Target, a bacterial SnoaL-like domain-containing protein: MSDPVDRYLAAWNETDPARRRDLVAETFAPDCRYVDPLIDATGRDALDAAIAGAQRQIGALFPGSPLRPLGTPETHHDVVRFRWAITPDGTEPAVIGSDVLTLDDRGLITSVIGFFDRFPAAAG

Starting binder, a nanobody (VHH): EVQLVESGGGLVQPGGSLRLSCAASGFPIRYASMSWVRQAPGKGLEWIGRIYPFGLTDYNPSLKSLVTISRDNSKNTLYLQMNSLRAEDTATYYCARDGEFFDPTPDIWGQGTTVTVSS

Computed backbone of the complex, before any changes:
């Protein structure tokens, strides 16, 4: 049994469309709402499309650089808070995010609220 | 209120350069996909290019060598640098915010700024 943060990051890092769709179905409730500064998506299909869009941008800018956990998740009741980072070439993080997940009784994610703690500067 | 206001248009000689600005209000451009689009007199809309939230840019292949899109997130302003201008670049130039992060298409438009390339 995988912990929900591990499954969340696996879905975000999976580039094969068929496998990512399976991970999304195993990780998020059918009506999950995902909100961050870039994305407001409801349901698995919208979330899968949003992840694919983010991967295209991240893949172009930070090739071979997956989202990795940063620090230790905090959990109480059905809520999980954790941070993640993209760290190209093992240097300083280029992107840092903080997410809050809410889980249902089956352990599926029903809600994601995300923020960026570090976001790349605009290309000049 | 979400608003986009273009500026920097005017008369320029062939071979010249010009930088257009698009001041955005009501949302932070750093989290938006933003496009430049132009319309020559009597013609349809022609997409110039887009800048994505993470800074990636994408250009109309026919214009790629002539234009550069950039932004200053601290000023909430999008820019279009145009070089080696020709009479056929005479147009009204619009900035637009693209909706839908995963499938961007312009959904909010500015009023436009007119560029005339003439001797």
């Amino acid at each position: 049994m995988s912990d929900p943060v591990d499954r969340y990051l696996a879905a975000w890092n999976e580039t094969d469309p068929a496998r990512r769709r399976d991970l999304v179905a195993e990780t998020f409730a059918p009506d999950c709402r995902y909100v961050d500064p870039l994305i407001d998506a409801t349901g698995r299909d919208a979330l899968d499309a949003a992840i694919a869009g983010a991967q295209r941008q991240i893949g172009a800018l930070f090739p071979g650089s997956p989202l990795r956990p940063l620090g230790t998740p905090e959990t109480h009741h059905d809520v999980v808070r954790f941070r993640w980072a993209i760290t190209p070439d093992g240097t300083e993080p280029a992107v840092i995010g903080s997410d809050v997940l809410t889980l249902d009784d089956r352990g599926l994610i029903t809600s994601v609220i995300g923020f960026f703690d570090r976001f790349p500067a605009a290309a000049g | 209120e979400v608003q986009l206001v273009e500026s920097g248009g005017g008369l320029v000689q062939p071979g010249g350069s010009l930088r257009l600005s698009c001041a955005a209000s009501g949302f932070p451009i750093r989290y938006a996909s933003m496009s430049w689009v132009r319309q020559a007199p009597g013609k349809g809309l022609e997409w110039i290019g887009r800048i994505y939230p993470f800074g990636l840019t994408d250009y109309n292949p026919s214009l790629k060598s002539l234009v550069t899109i950039s932004r200053d997130n601290s000023k909430n302003t999008l820019y279009l640098q145009m070089n080696s201008l020709r009479a056929e670049d005479t147009a009204t130039y619009y900035c637009a915010r693209d909706g839908e992060f995963f499938d961007p298409t312009p959904d909010i438009w500015g009023q436009g700024t007119t560029v005339t390339v003439s001797s």

The site combined a target helix spanning A49 to L61, the loop residues P37 to I39, the strand residues V95 and F116, and the C-terminal tail from F119 onward. From the binder, Y31 of CDR1 lay against the target's P37, L38, F116 and F119. F54 of CDR2 sat between helix and tail, and F101 and F102 of CDR3 lay along the helix. Residues are numbered sequentially along each chain, not by an antibody scheme.

All structures and mutational effects came from computational assessment of the interface, not from experiment. Each mutant was built on and compared with the working design, the best sequence up to that point.

## Mutant 1

F101Y in the binder was disfavored by the calculation. F101 had packed against the target's L38, I39, G53, A54 and Q57, whereas the mutant could not be placed reliably. Tyrosine adds only a hydroxyl, so this mostly nonpolar patch may have lacked room or a polar partner for it.

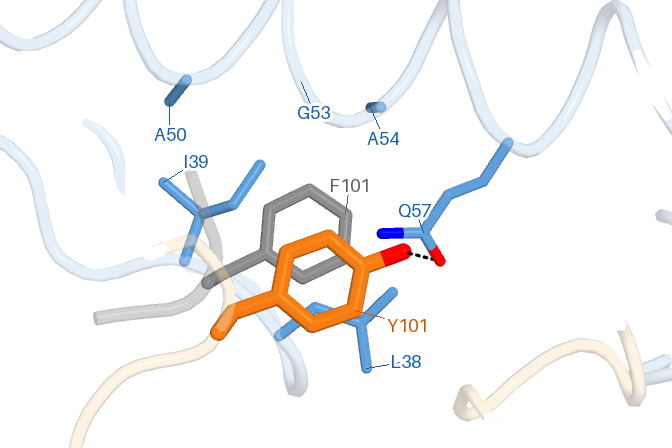
F101Y beside target L38, I39, G53, A54 and Q57, with the old side chain gray, the new one orange and target residues blue. Each close-up shows one of several predicted models, with close polar atoms joined by dashes; the discussion ignores those that don't recur across predictions.

## Mutant 2

Y31F+F102L was predicted to be strongly damaging. Binder Y31 had covered target P37, L38, F116 and F119, while F102 had rested on target A49 and A50, with a backbone hydrogen bond to R56. No dependable binding mode remained. The lost hydroxyl, the lost aromatic ring or both could have been responsible.

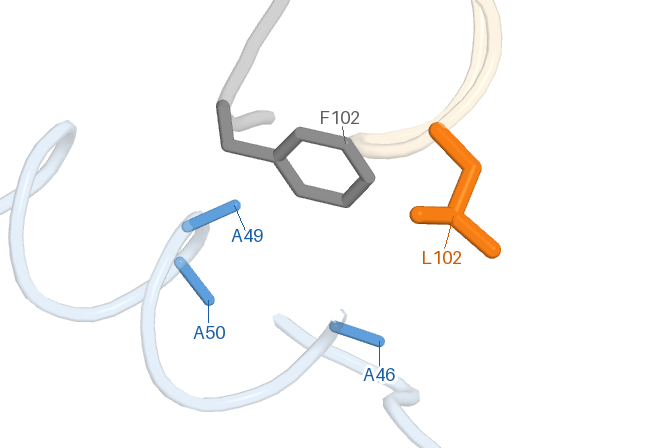
F102L near target A46, A49 and A50, with the mutant laid onto the working design's pose.

## Mutant 3

F54I+F101M was computed to be highly unfavorable. Binder F54 had touched target L38, Q57, I58, V95, F119 and P120, and binder F101 had bridged the target's L38 loop and helix. The mutant's placement was uncertain. Both replacements were nonpolar, suggesting that hydrophobicity alone could not replace a broad, flat ring at one or both positions.

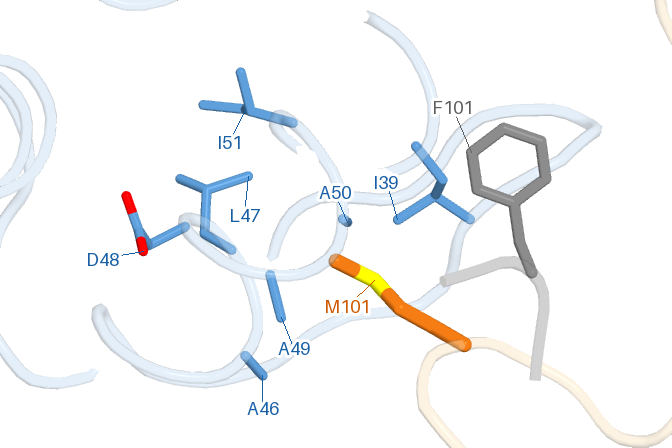
F101M superposed on the earlier pose, near target I39, A49 and A50.

## Mutant 4

Y31L+F101E was predicted to be harmful. Both original binder rings had leaned on target L38 and its neighbors, and the model found no clear orientation without them. Burying a glutamate beside target L38 and I39 would probably be costly, although that effect could not be separated from the smaller side chain at binder position 31.

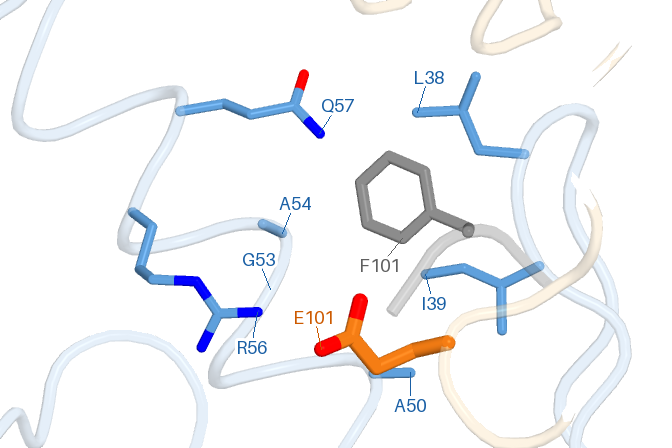
F101E overlaid on the earlier pose, beside target L38, I39, R56 and Q57.

## Mutant 5

F54I+F102W was strongly disfavored by the calculation. No reliable complex emerged. Isoleucine may have underfilled the space that binder F54 occupied among target L38, I58, V95 and F119, while tryptophan may have been too bulky for the former seat of F102 on target A49 and A50.

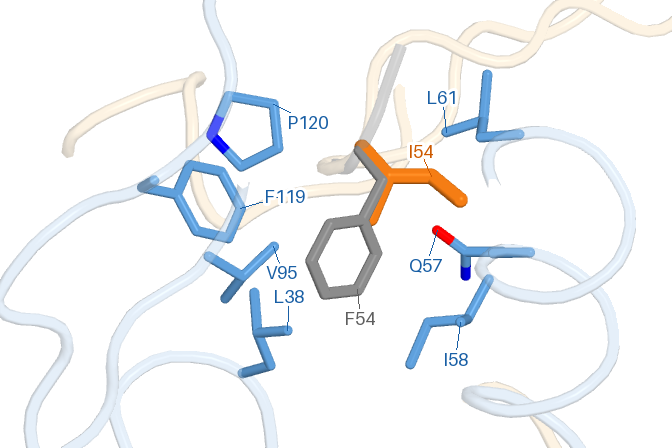
F54I laid onto the earlier pose, among target L38, I58, V95, F119 and P120.

## Mutant 6

I51L+G55T was predicted to be very damaging. Binder I51 had made no lasting target contact, and G55 had only grazed target L61 and A123, yet the mutant had no well-defined pose. Those contacts did little to explain the loss. Glycine permits backbone angles that threonine resists, so a distorted CDR2 turn was one possibility.

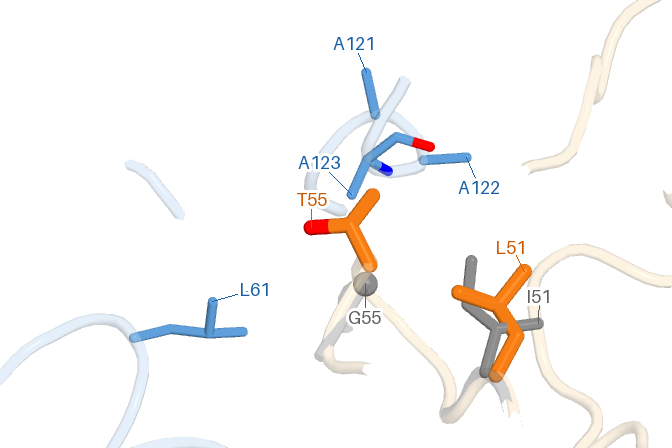
G55T and I51L superposed on the earlier pose, near target L61 and A121 to A123.

## Mutant 7

P53I+F54Y was computed to be strongly unfavorable. Binder P53 and F54 had shared target L38 and F119, and their replacements could not be positioned with confidence. Removing proline may have loosened the loop, and the new hydroxyl may have fitted poorly among nonpolar target side chains.

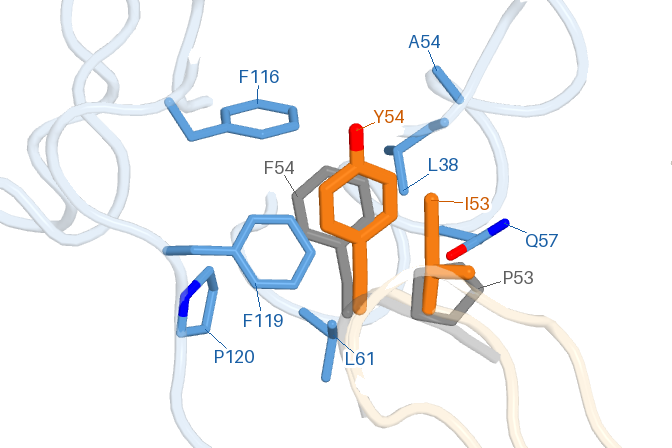
F54Y and P53I overlaid on the earlier pose, with target L38, Q57, F116 and F119.

## Mutant 8

Y52N+P53L was predicted to be very harmful. Binder Y52 had lain against target Q57, and P53 against target L38 and F119. The new contacts were indeterminate. Asparagine offers less packing surface than tyrosine and leucine lacks proline's backbone restraint, so either could have contributed.

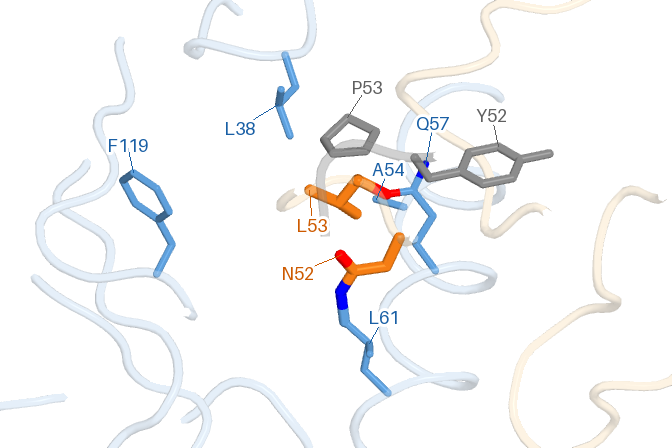
P53L and Y52N near target L38, Q57 and F119.

## Mutant 9

E100H+F102Y was favored by the calculation. Binder E100 had lacked a steady partner, whereas H100 brushed target D40. Y102 kept the packing on target A49 and A50 but not the backbone hydrogen bond to R56. Target Q57 also gained packing from binder L56 and lost it from F101.

Removing an acid near target D40 may have eased repulsion while tyrosine preserved the ring, but neither mutation was tested alone. Both were carried into the working design.

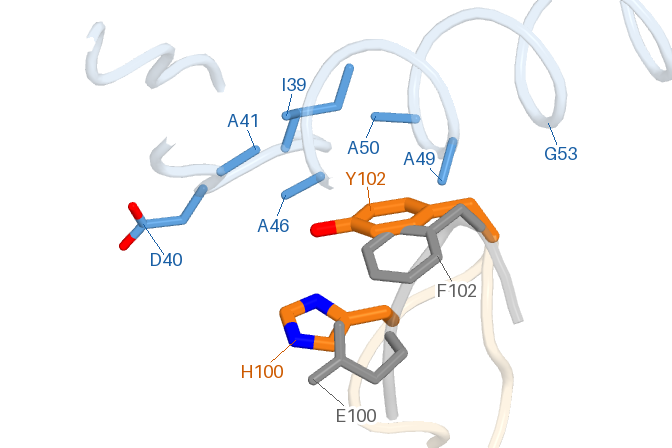
F102Y and E100H beside target I39, D40, A49 and A50.

## Mutant 10

Y52D was predicted to be severely damaging. The binder's tyrosine had packed against target Q57, and with aspartate no trustworthy pose was obtained. This single mutation showed that a residue with one packing partner could matter greatly, perhaps through loss of the ring surface or the cost of shielding a new charge from water.

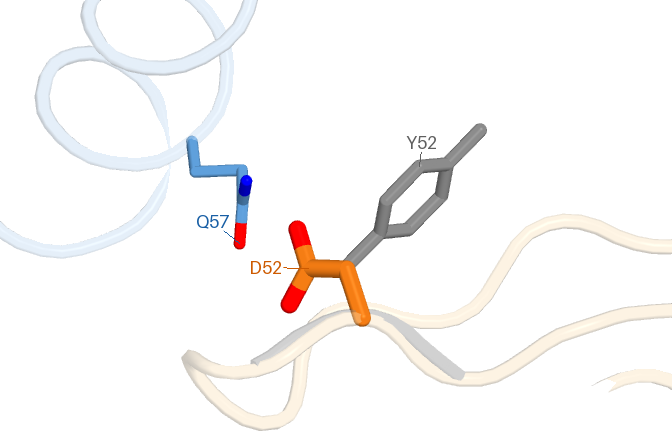
Y52D laid onto the earlier pose, next to target Q57.

## Mutant 11

P53I+F54W was strongly disfavored by the calculation. In the working design, P53 had touched target L38, and F54 had made a backbone hydrogen bond to target Q57 alongside its usual packing. The mutant's orientation was unresolved. Tryptophan may have been too large, but P53I, shared with mutant 7, could also have explained both results.

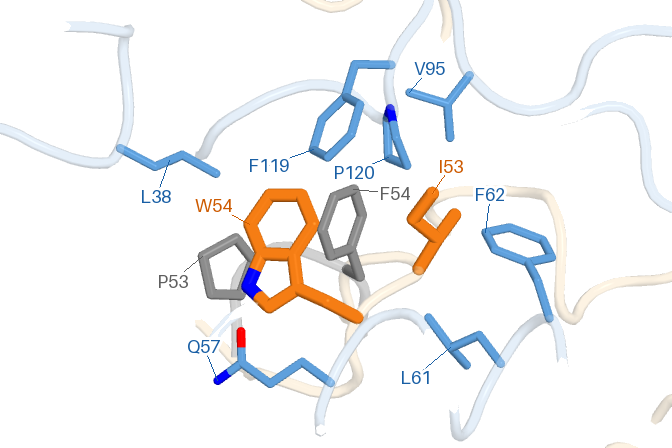
F54W and P53I among target L38, Q57, L61, V95 and F119.

## Mutant 12

R30I+G99I was predicted to be advantageous. Binder R30 had only skimmed target F119, whereas I30 packed against it, and binder P53 regained its own contact with that ring. Binder position 99 had no steady contact before or after.

A compact nonpolar side chain plausibly suited target F119 better than a long, charged one, though an indirect contribution from I99 could not be excluded. Both mutations joined the working design.

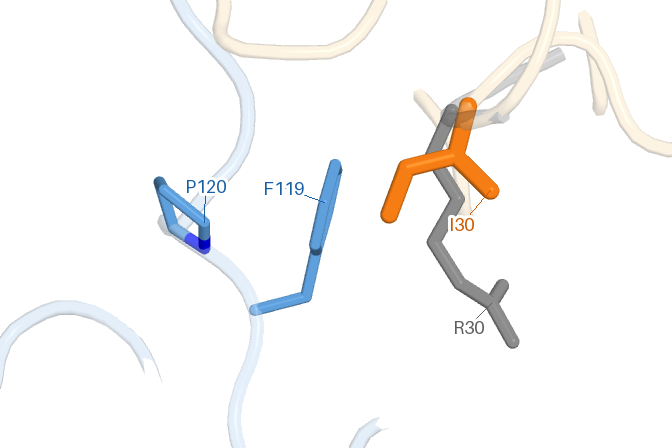
R30I beside target F119 and P120.

## Mutant 13

Y52R+F101M was computed to be very unfavorable. Binder Y52 had met target Q57, and F101 had covered target L38, I39, G53 and A54. No convincing arrangement was found for the mutant. Both mutations exchanged a rigid ring for a flexible chain, which may have matched the helix surface less well.

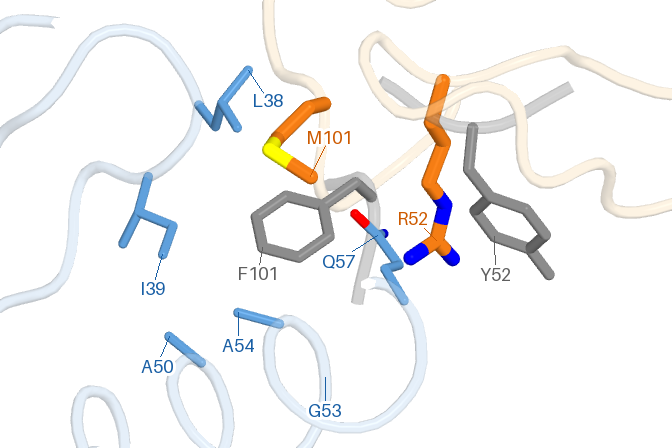
F101M and Y52R near target L38, I39, A54 and Q57.

## Mutant 14

P53W+F101Y was predicted to be highly harmful. Binder P53 had fitted against target L38 and F119, and F101 between the target's loop and helix, but the mutant could not be placed securely. F101Y alone had cost less on the starting design, suggesting that the bulky tryptophan added a penalty of its own.

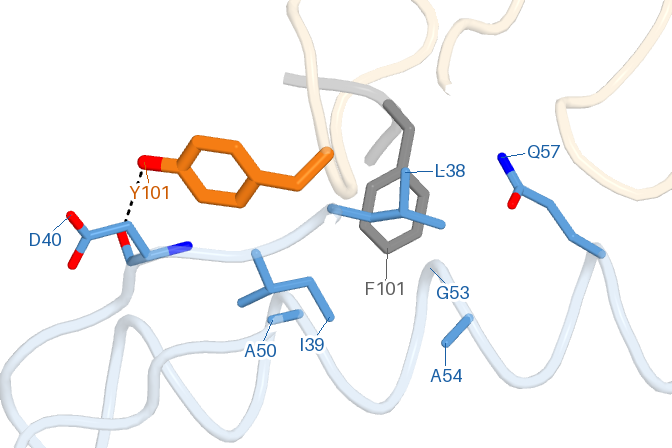
F101Y beside target L38, I39, G53 and A54.

## Mutant 15

F54V+G55I was heavily disfavored by the calculation. Binder F54 had reached target I58, V95 and their neighbors, and G55 had lightly touched target L61. The resulting pose was unreliable. Valine was probably too short to replace the ring, and adjacent β-branched residues may have strained the turn.

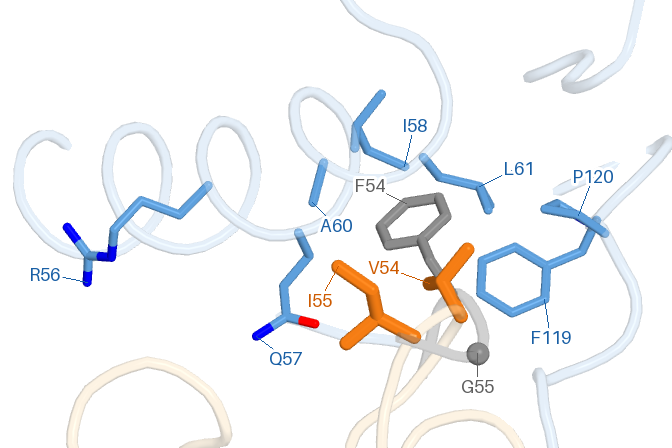
F54V and G55I near target Q57, I58, L61 and F119.

## Mutant 16

D98G was computed to be favorable. Neither residue at this binder position made steady contact with the target, but nearby CDR3 residues gained some. F101 added packing on target A50 and a backbone hydrogen bond to Q57, and Y102 reached target G53. Greater backbone freedom or removal of the charge may have let the loop settle against the helix. The mutation was kept in the working design.

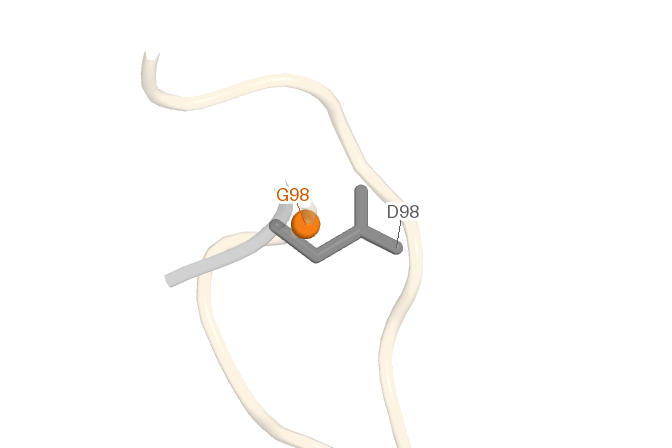
D98G, with no target residue close enough to be drawn.

## Mutant 17

I30V+F54S was predicted to be strongly damaging. Binder I30 and F54 had both pressed on target F119, with F54 also reaching the surrounding hydrophobic residues. No credible pose remained. Replacing that ring with a small polar serine seemed the likelier cause, although the shorter valine was not assessed separately.

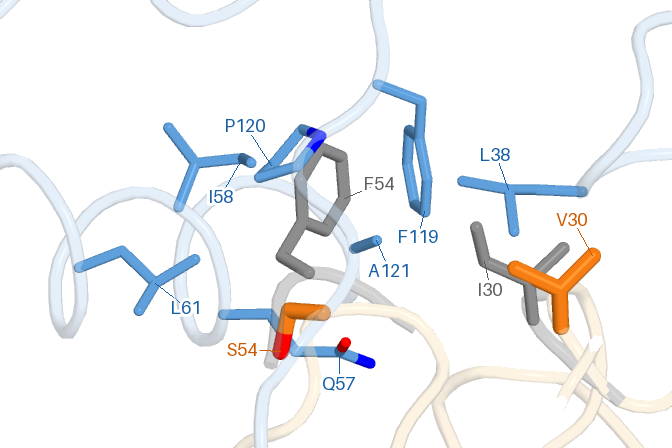
F54S and I30V among target L38, I58, F119 and P120.

## Mutant 18

G98E was disfavored by the calculation. Like glycine, binder E98 had no lasting target contact. Target R56 gained a hydrogen bond from binder Y52 and a salt bridge with binder D58, and Y102 picked up target I39. However, F101 lost its backbone hydrogen bond to target Q57, and Y102 left target A49 and G53. The new polar contacts apparently did not make up for poorer seating of CDR3 on the helix, and G98 was retained.

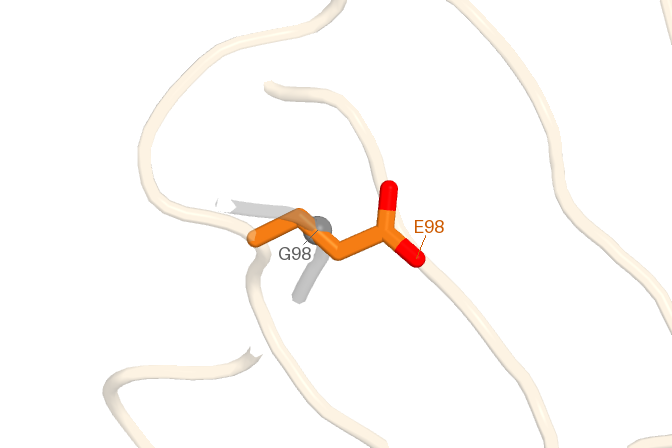
G98E, with no target residue within drawing range.

## Final design

The best design was mutant 16, which carried R30I+D98G+G99I+E100H+F102Y and was computed to be far more favorable than the start, with a confidently predicted interface.

Its sequence: EVQLVESGGGLVQPGGSLRLSCAASGFPIIYASMSWVRQAPGKGLEWIGRIYPFGLTDYNPSLKSLVTISRDNSKNTLYLQMNSLRAEDTATYYCARGIHFYDPTPDIWGQGTTVTVSS

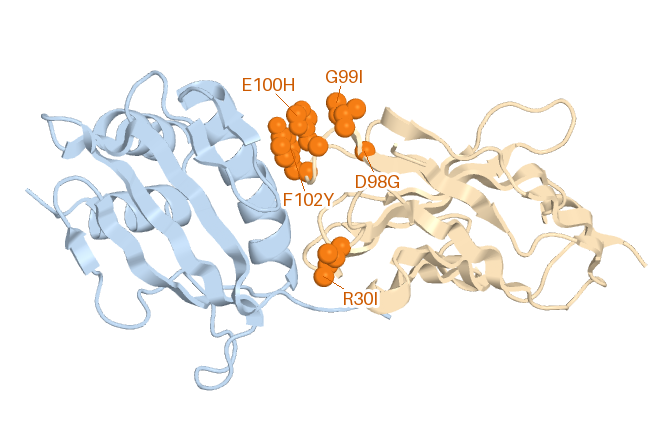
The final complex, with the target pale blue, the binder pale orange and side chains that differ from the start as orange spheres.

## What the predictions favored

The predictions favored a largely aromatic, nonpolar binder surface over target L38, F119 and the helix. In CDR2, that meant F54 reaching toward target I58 and V95, Y52 against target Q57, P53 on target L38 and F119, and L56 along the helix. In CDR1, Y31 covered target P37, L38, F116 and F119, with aliphatic I30 also on F119. In CDR3, the preferred combination was phenylalanine at 101, tyrosine at 102 and glycine at 98, which seemed to help those rings lie against the helix. I30 with I99, and H100 with Y102, were supported only as pairs.

The calculations argued against aspartate at binder position 52, an added hydroxyl at 101 and an acidic residue at 98. Every mutant that altered binder P53, F54 or G55 was strongly disfavored. Although each carried two mutations, together they pointed to keeping this proline, phenylalanine and glycine turn intact, and to seeking predicted binding gains at the rim of the interface and in the residues that shape CDR3.